# Binding a loop-rich surface on 2-iminobutanoate/2-iminopropanoate deaminase

How does a binder grip a surface that offers so few large side chains? This site on 2-iminobutanoate/2-iminopropanoate deaminase from Pseudomonadota consists largely of loops rich in glycine and proline, flanked by histidines and a charged helical surface. A partner must accommodate exposed peptide groups, small nonpolar rings and both signs of charge within one footprint.

Target sequence: MNFIFTEKAPAPGGHYSQAVQAGGFTFVSGMLPGPGVALDGPDNFARQVRATLDHCQRVLEEAGCRLTDVVQCTAYIVGVNNWPEFNRLYAERFGAHKPARAVVPVPELHHGFLVELQMVAYRDALLRAE

Starting nanobody (VHH) sequence: EVQLVESGGGLVQPGGSLRLSCAASGFTFPIFYMSWVRQAPGKGLEWVATIGDKGGYIDYVDSVKGRFTISRDNAKKSLYLQMNSLRAEDTAVYYCAAYEYDERYQGFVERYRGQGTLVTVSS

Here is the predicted structure of the unmutated complex.
Amino acid sequence: MNFIFTEKAPAPGGHYSQAVQAGGFTFVSGMLPGPGVALDGPDNFARQVRATLDHCQRVLEEAGCRLTDVVQCTAYIVGVNNWPEFNRLYAERFGAHKPARAVVPVPELHHGFLVELQMVAYRDALLRAE
Amino acid sequence: EVQLVESGGGLVQPGGSLRLSCAASGFTFPIFYMSWVRQAPGKGLEWVATIGDKGGYIDYVDSVKGRFTISRDNAKKSLYLQMNSLRAEDTAVYYCAAYEYDERYQGFVERYRGQGTLVTVSS
């Protein structure tokens, strides 16, 4: 079992790891946009989605994974009217790769953020490396 | 006494460059996440960039990516913003802000913000 940490993503703000690897799976904790990103301004939701995807990708890269290794993504969003924008930005980032997915509207998230992403990745090569 | 003092603002033509500095004192600068935020005339605060305590984490607002570079020097307790290819829409008062992990909040909170330095981009 490996506990993943990279300085390239926001440090955990509680009792959790950025990701945990076990049995060829990488479990990425719920990632948020980061300190300061939630300030007001144009395209605030889109900015938060892109930042959160970047954080997920940096954690995955530290774990030896790519976005094409993601098998499951759960997205928590504030405001159901943001769903079409989330879909567009998500599809833009993942391209032809289509993980299992849930998008879950919620009343609010920590620190006033509008999006949180949780991912699971899998690679056969990580089984042999352990 | 905690101080964050921004400097390096001024009048510059479009396409020009400026380097902003923020000198910190009175707190343990190396454990803080630092940000630049800006406020254009008649507008709210806009986040510009954040840098983690060791410089590994860096994020920018999309409108400045490729043009601005945030950096820090923990030994000098200083934060920097190199601004290149400046545009009229970059005109604003620029503030540095310090974020600290708060155990009760379970996240990073803004502890300190400076008084700002004015950047004017005009012909």

All structures and effects on binding described here come from a structure prediction model, and none from an experiment. Residues are numbered sequentially along each chain, with no antibody numbering scheme, and belong to the binder unless marked as the target's. Each variant is compared with the parent sequence, meaning the best design up to that point.

## In and around the aromatic cluster at target P35

F108L is predicted to destabilize the complex strongly. In the parent sequence, F108 of CDR3 rests against target P35, whereas the leucine variant cannot be placed reliably on the target. Aromatic faces pair well with proline rings, so the likely loss is a flat surface that leucine, although hydrophobic, cannot supply.

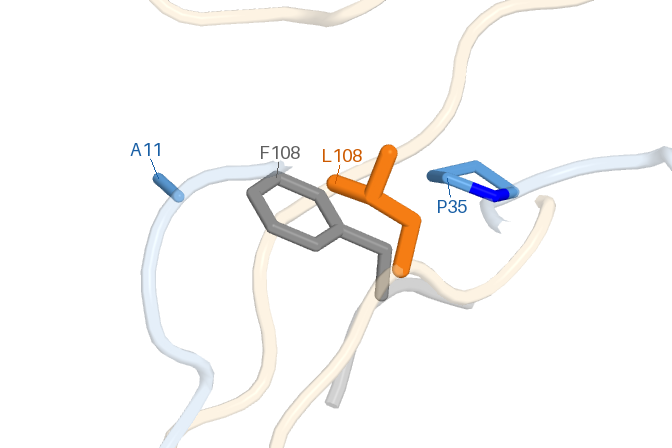
F108L is overlaid on the parent's pose near target A11 and P35, with the old side chain gray, the new one orange and target residues blue. Each close-up shows one of several predicted models, with close polar atoms joined by dashes; the description keeps to bonds found in a majority of the models.

Q106R, also in CDR3, is expected to destabilize the complex. Q106 only grazes target G13 and H111, and with arginine the model settles on no dependable arrangement. Since there is little contact to lose, the cost may come from what arginine adds: length and positive charge.

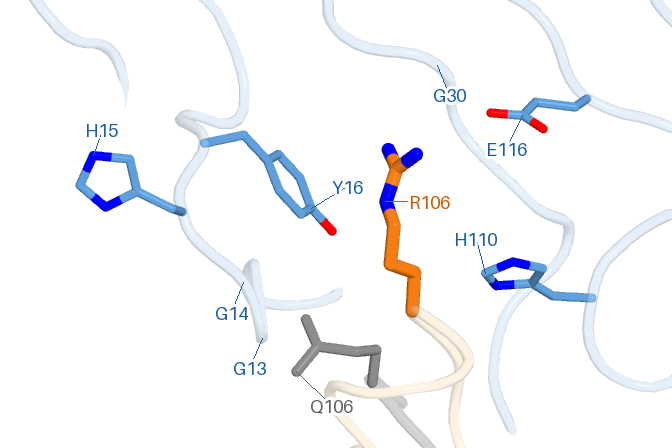
Q106R is shown with target G13, G14, H15, Y16, G30, H110 and E116.

For Y99Q, the prediction is a less stable complex. Y99 in CDR3 lies across target P35 and G36, and its replacement leaves the binding geometry uncertain. Glutamine can still form hydrogen bonds, but it probably covers this proline and glycine less well than a broad ring does.

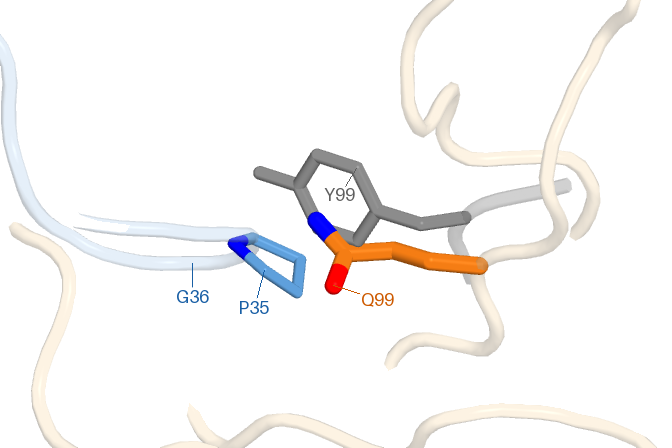
Y99Q appears beside target P35 and G36.

In CDR2, Y57R brings a large predicted destabilization. Y57 forms a main-chain hydrogen bond with the backbone of target E7, nestles against target K8, A9, P10, P35 and H55, and hydrogen bonds to that histidine. No trustworthy pose emerges with arginine. A flexible, charged chain is presumably a poor substitute for a rigid ring where loops and helix meet.

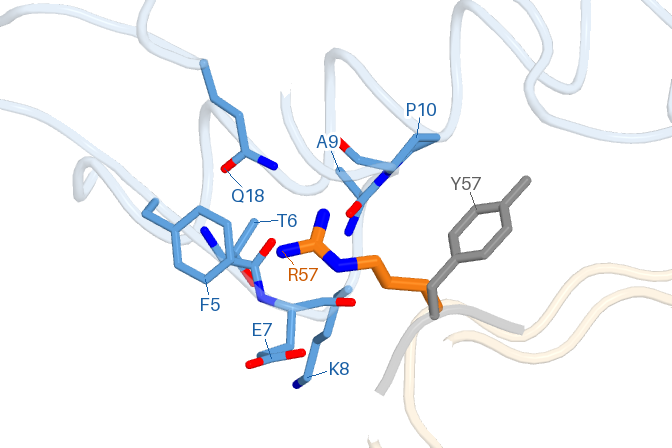
Y57R is superimposed on the parent's pose, with target F5 through P10 and Q18.

Y99S is predicted to destabilize the complex severely. Serine removes the CDR3 ring that covers target P35 and G36, and the variant's own contacts cannot be assigned with confidence. The penalty exceeds that of glutamine, which suggests that side-chain bulk matters here: serine may simply be too short to reach the loop.

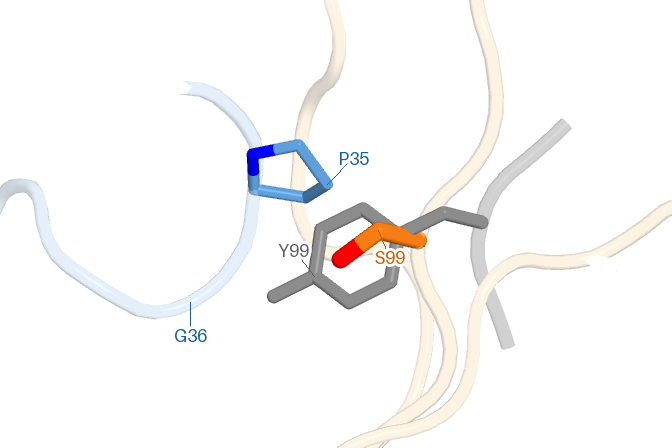
Y99S is drawn with target P35 and G36.

With I58L in CDR2, predicted stability is essentially unchanged. Isoleucine makes only glancing contact with target R58, while the leucine variant hydrogen bonds to that residue through its backbone. Such a bond needs no particular side chain, and its appearance brings no evident advantage. The parent sequence keeps I58.

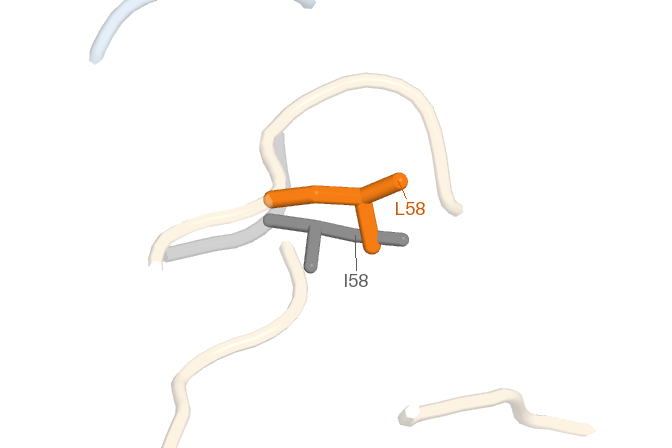
I58L is shown with no target residue near enough to draw.

The substitution Y99L destabilizes the modelled complex. Tyrosine's packing against target P35 and G36 gives way to an uncertain pose. Leucine, like glutamine, costs less than serine, so a medium-sized side chain seems to compensate in part whether it is polar or not. None of these matches the aromatic ring.

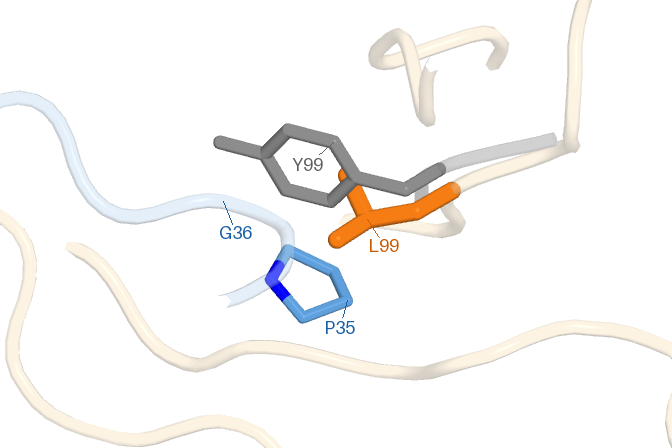
Y99L is seen next to target P35 and G36.

## Polar positions in CDR2 and CDR3

D53K is predicted to destabilize the complex. D53 in CDR2 sits near target E7, an apparent repulsion that lysine might be expected to relieve, yet the variant has no well-defined placement. The contacts do not explain this result. One possibility is that K54, which already forms a salt bridge with target E7, leaves little use for another positive charge beside it.

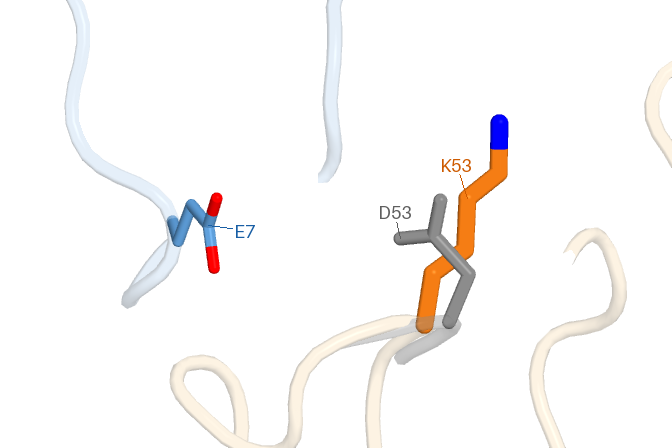
D53K is shown with target E7.

Together, the CDR3 substitutions D102N/E103D lower the computed stability of the complex. Neither original residue touches the target consistently, and the variant's binding mode is unresolved. Removing one charge and shortening a neighbouring side chain could alter the loop's preferred shape, but the contacts offer no explanation, and the two effects cannot be separated.

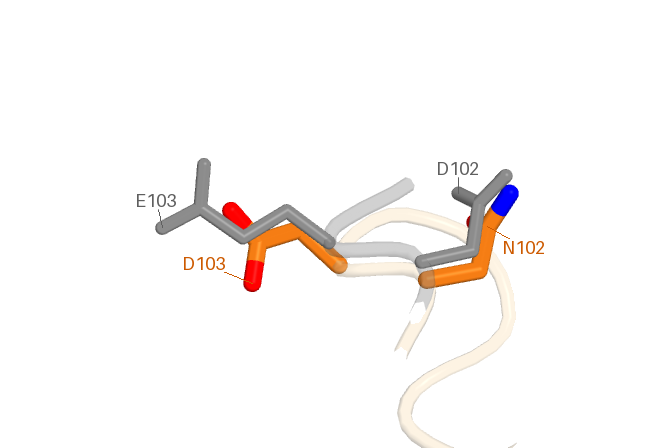
D102N/E103D is pictured with no target residue close enough to include.

G56Y/D59W, in CDR2, is expected to destabilize the complex. G56 brushes target E7 and K8. D59 hydrogen bonds to target H55 and forms a salt bridge with target R58, while lying near the like charge of target D54. The model cannot position the variant with confidence. Tryptophan forfeits the carboxylate and tyrosine restricts a flexible backbone, so either or both could be responsible.

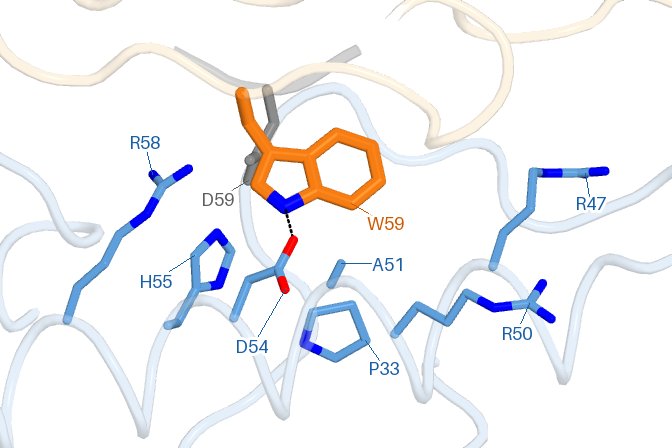
The D59W substitution is shown among target P33, R47, R50, A51, D54, H55 and R58.

Q106D is predicted to stabilize the complex strongly. Where glutamine only skims target G13 and H111, this CDR3 aspartate packs against target G14. Taken with the arginine result, this suggests that a short, acidic side chain suits the glycine loop better than a long, basic one. No salt bridge appears, so the roles of size and charge remain open. Q106D is carried forward into the parent sequence.

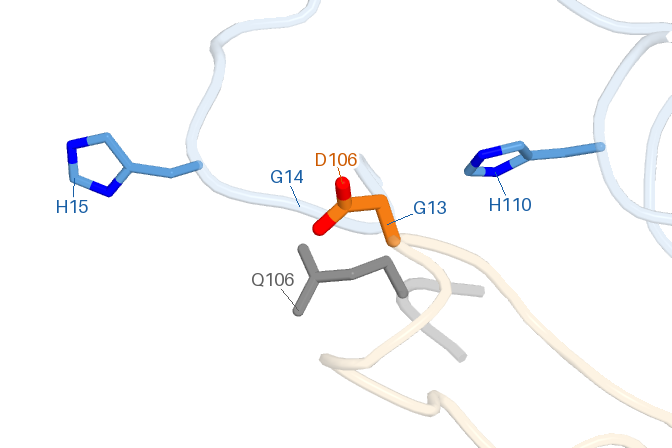
Q106D appears with target G13, G14, H15 and H110.

## The CDR2 face and the CDR3 rim

On this parent, Y57A greatly destabilizes the predicted complex. Alanine lacks the ring that fits among target K8, A9, P10, P35 and H55, and no reliable pose remains. Its backbone could in principle still bond to target E7, so the result points to the tyrosine side chain as the important element.

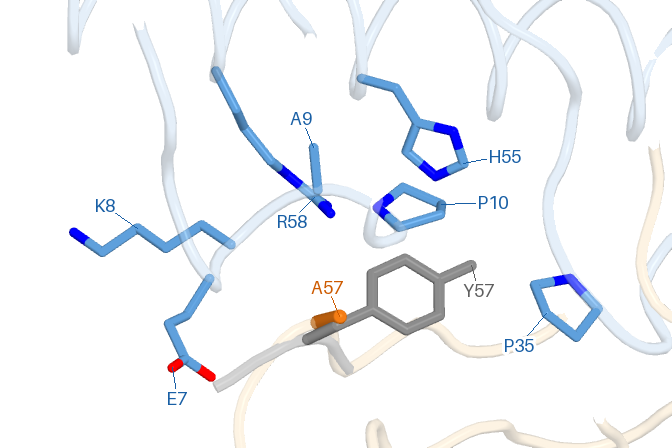
Y57A is overlaid on the parent's pose beside target E7 through P10, P35, H55 and R58.

A large destabilization is also computed for Y57V. Tyrosine's broad packing and its hydrogen bond to target H55 are replaced by an arrangement too uncertain to interpret. Valine offers more nonpolar surface than alanine, but it branches close to the backbone and probably cannot span the space between the target's loops and helix.

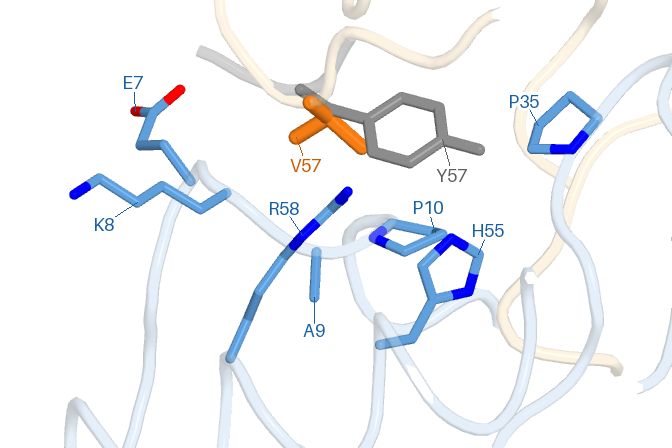
Y57V is placed on the parent's pose with target E7 through P10, P35, H55 and R58.

T50I is predicted to destabilize the complex markedly. T50 in CDR2 both touches target P35 and hydrogen bonds to its backbone, while the isoleucine variant finds no convincing placement. Isoleucine keeps threonine's branching but exchanges the hydroxyl for an ethyl group. That plausibly leaves a target backbone group without its partner and crowds the space around it.

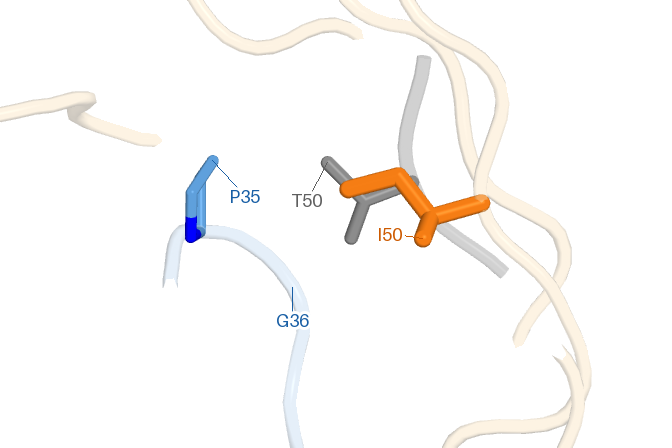
T50I is shown against target P35 and G36.

G56Y on its own destabilizes the modelled complex. Glycine lies at the fringe of target E7 and K8; tyrosine packs against target E7, and elsewhere Y105 gains a backbone hydrogen bond to target H111. These added contacts do not account for the loss. Glycine may permit a CDR2 turn that tyrosine strains, which would also fit G56Y/D59W. A design can touch more of its target and still fare worse.

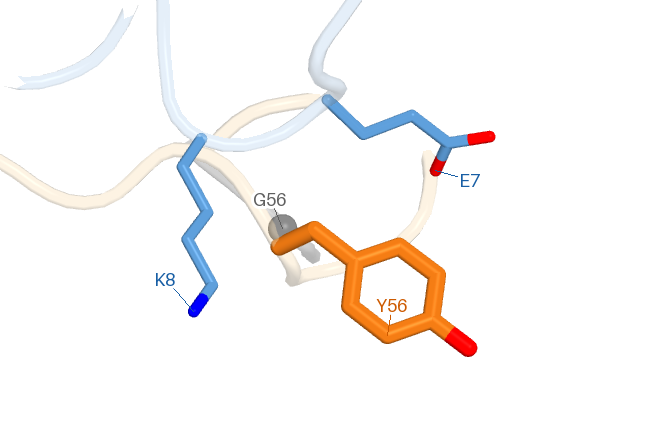
G56Y is drawn beside target E7 and K8.

For Y57M, the model predicts a much less stable complex. The parent's ring contacts the target from K8 to P10 and at P35 and H55, whereas methionine yields no dependable geometry. Since arginine, alanine and valine also carry heavy penalties, neither length nor hydrophobicity seems sufficient. The position probably needs tyrosine's ring, its hydroxyl or both.

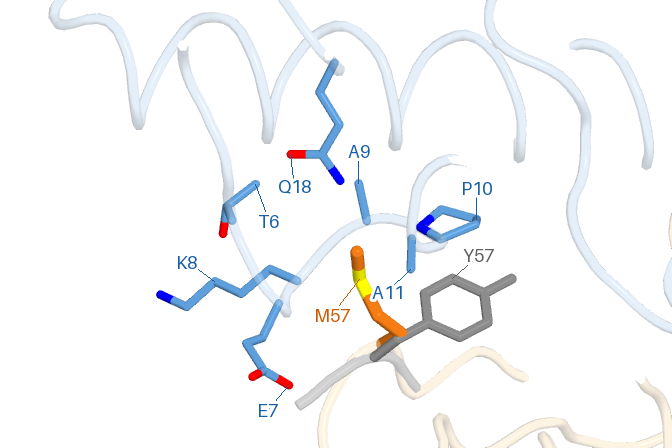
Y57M is superimposed on the parent's pose near target T6 through A11 and Q18.

D59G is expected to destabilize the complex sharply. Glycine deletes the CDR2 carboxylate that engages target H55 and R58, and the resulting pose is uncertain. Those interactions apparently outweigh any repulsion from target D54, although extra backbone flexibility may contribute to the loss. This reading is also compatible with G56Y/D59W.

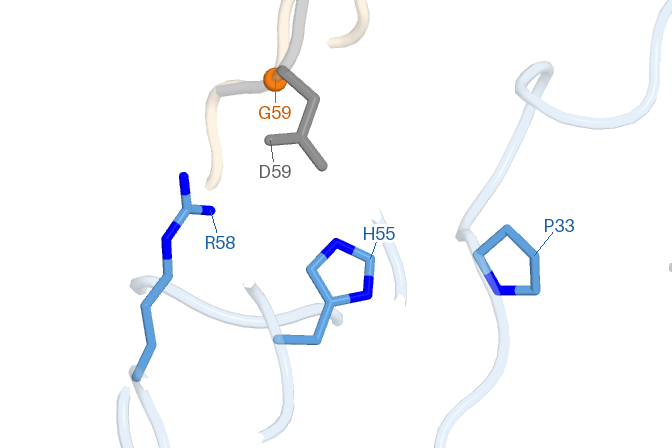
D59G is seen with target P33, H55 and R58.

Y101H/G107Q, in CDR3, is predicted to stabilize the complex greatly. H101 preserves tyrosine's packing against target G13 and the hydrogen bond to its backbone. G107 scarcely reaches target H111, but Q107 lies against target H110 and H111, and V109 now contacts target H111 too. Better coverage of the histidines is a plausible cause, as is a better fit of the smaller ring at position 101; neither substitution is tested alone. Both are carried forward.

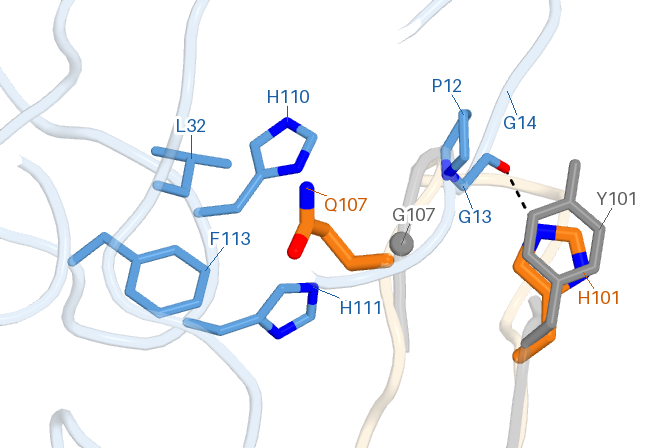
Y101H/G107Q is shown with target P12, G13, G14, L32, H110, H111 and F113.

## The whole interface

The best design overall is Y101H/Q106D/G107Q. It is predicted to form a far more stable complex than the starting nanobody, and its interface is modelled with confidence.

Final sequence: EVQLVESGGGLVQPGGSLRLSCAASGFTFPIFYMSWVRQAPGKGLEWVATIGDKGGYIDYVDSVKGRFTISRDNAKKSLYLQMNSLRAEDTAVYYCAAYEHDERYDQFVERYRGQGTLVTVSS

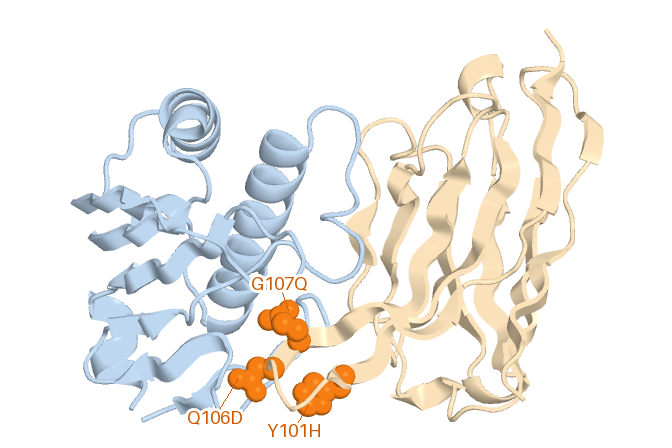
The final complex has the target in pale blue and the binder in pale orange, with the side chains from Y101H/Q106D/G107Q as orange spheres.

The predictions favor aromatic side chains over the target's prolines. Y57 fits against target K8, A9, P10 and H55, Y99 covers target P35 and G36, and F108 also meets target P35. Every replacement tried at these positions lowers predicted stability, even the hydrophobic ones. Y33 in CDR1 contacts both target prolines, and framework V37, L45 and W47 gather around target L39, although no variant tests their importance.

Around this core, the model favors compact polar groups with specific partners: the T50 hydroxyl for the backbone of target P35, and the D59 carboxylate for target H55 and R58. K54 and D62 add untested salt bridges to target E7 and R50, respectively. In CDR3, the preference is for a short, acidic D106 beside target G13 and G14, together with the pairing of H101 at target G13 and Q107 against target H110 and H111.

The predictions argue against removing the rings at positions 57, 99 and 108, stripping the polar groups from positions 50 and 59, or putting a bulky ring in place of G56. They also disfavor lysine at position 53, arginine at position 106 and the combined change D102N/E103D, so neither a nearby like charge nor a lack of direct contact is enough to mark a residue as safe to replace.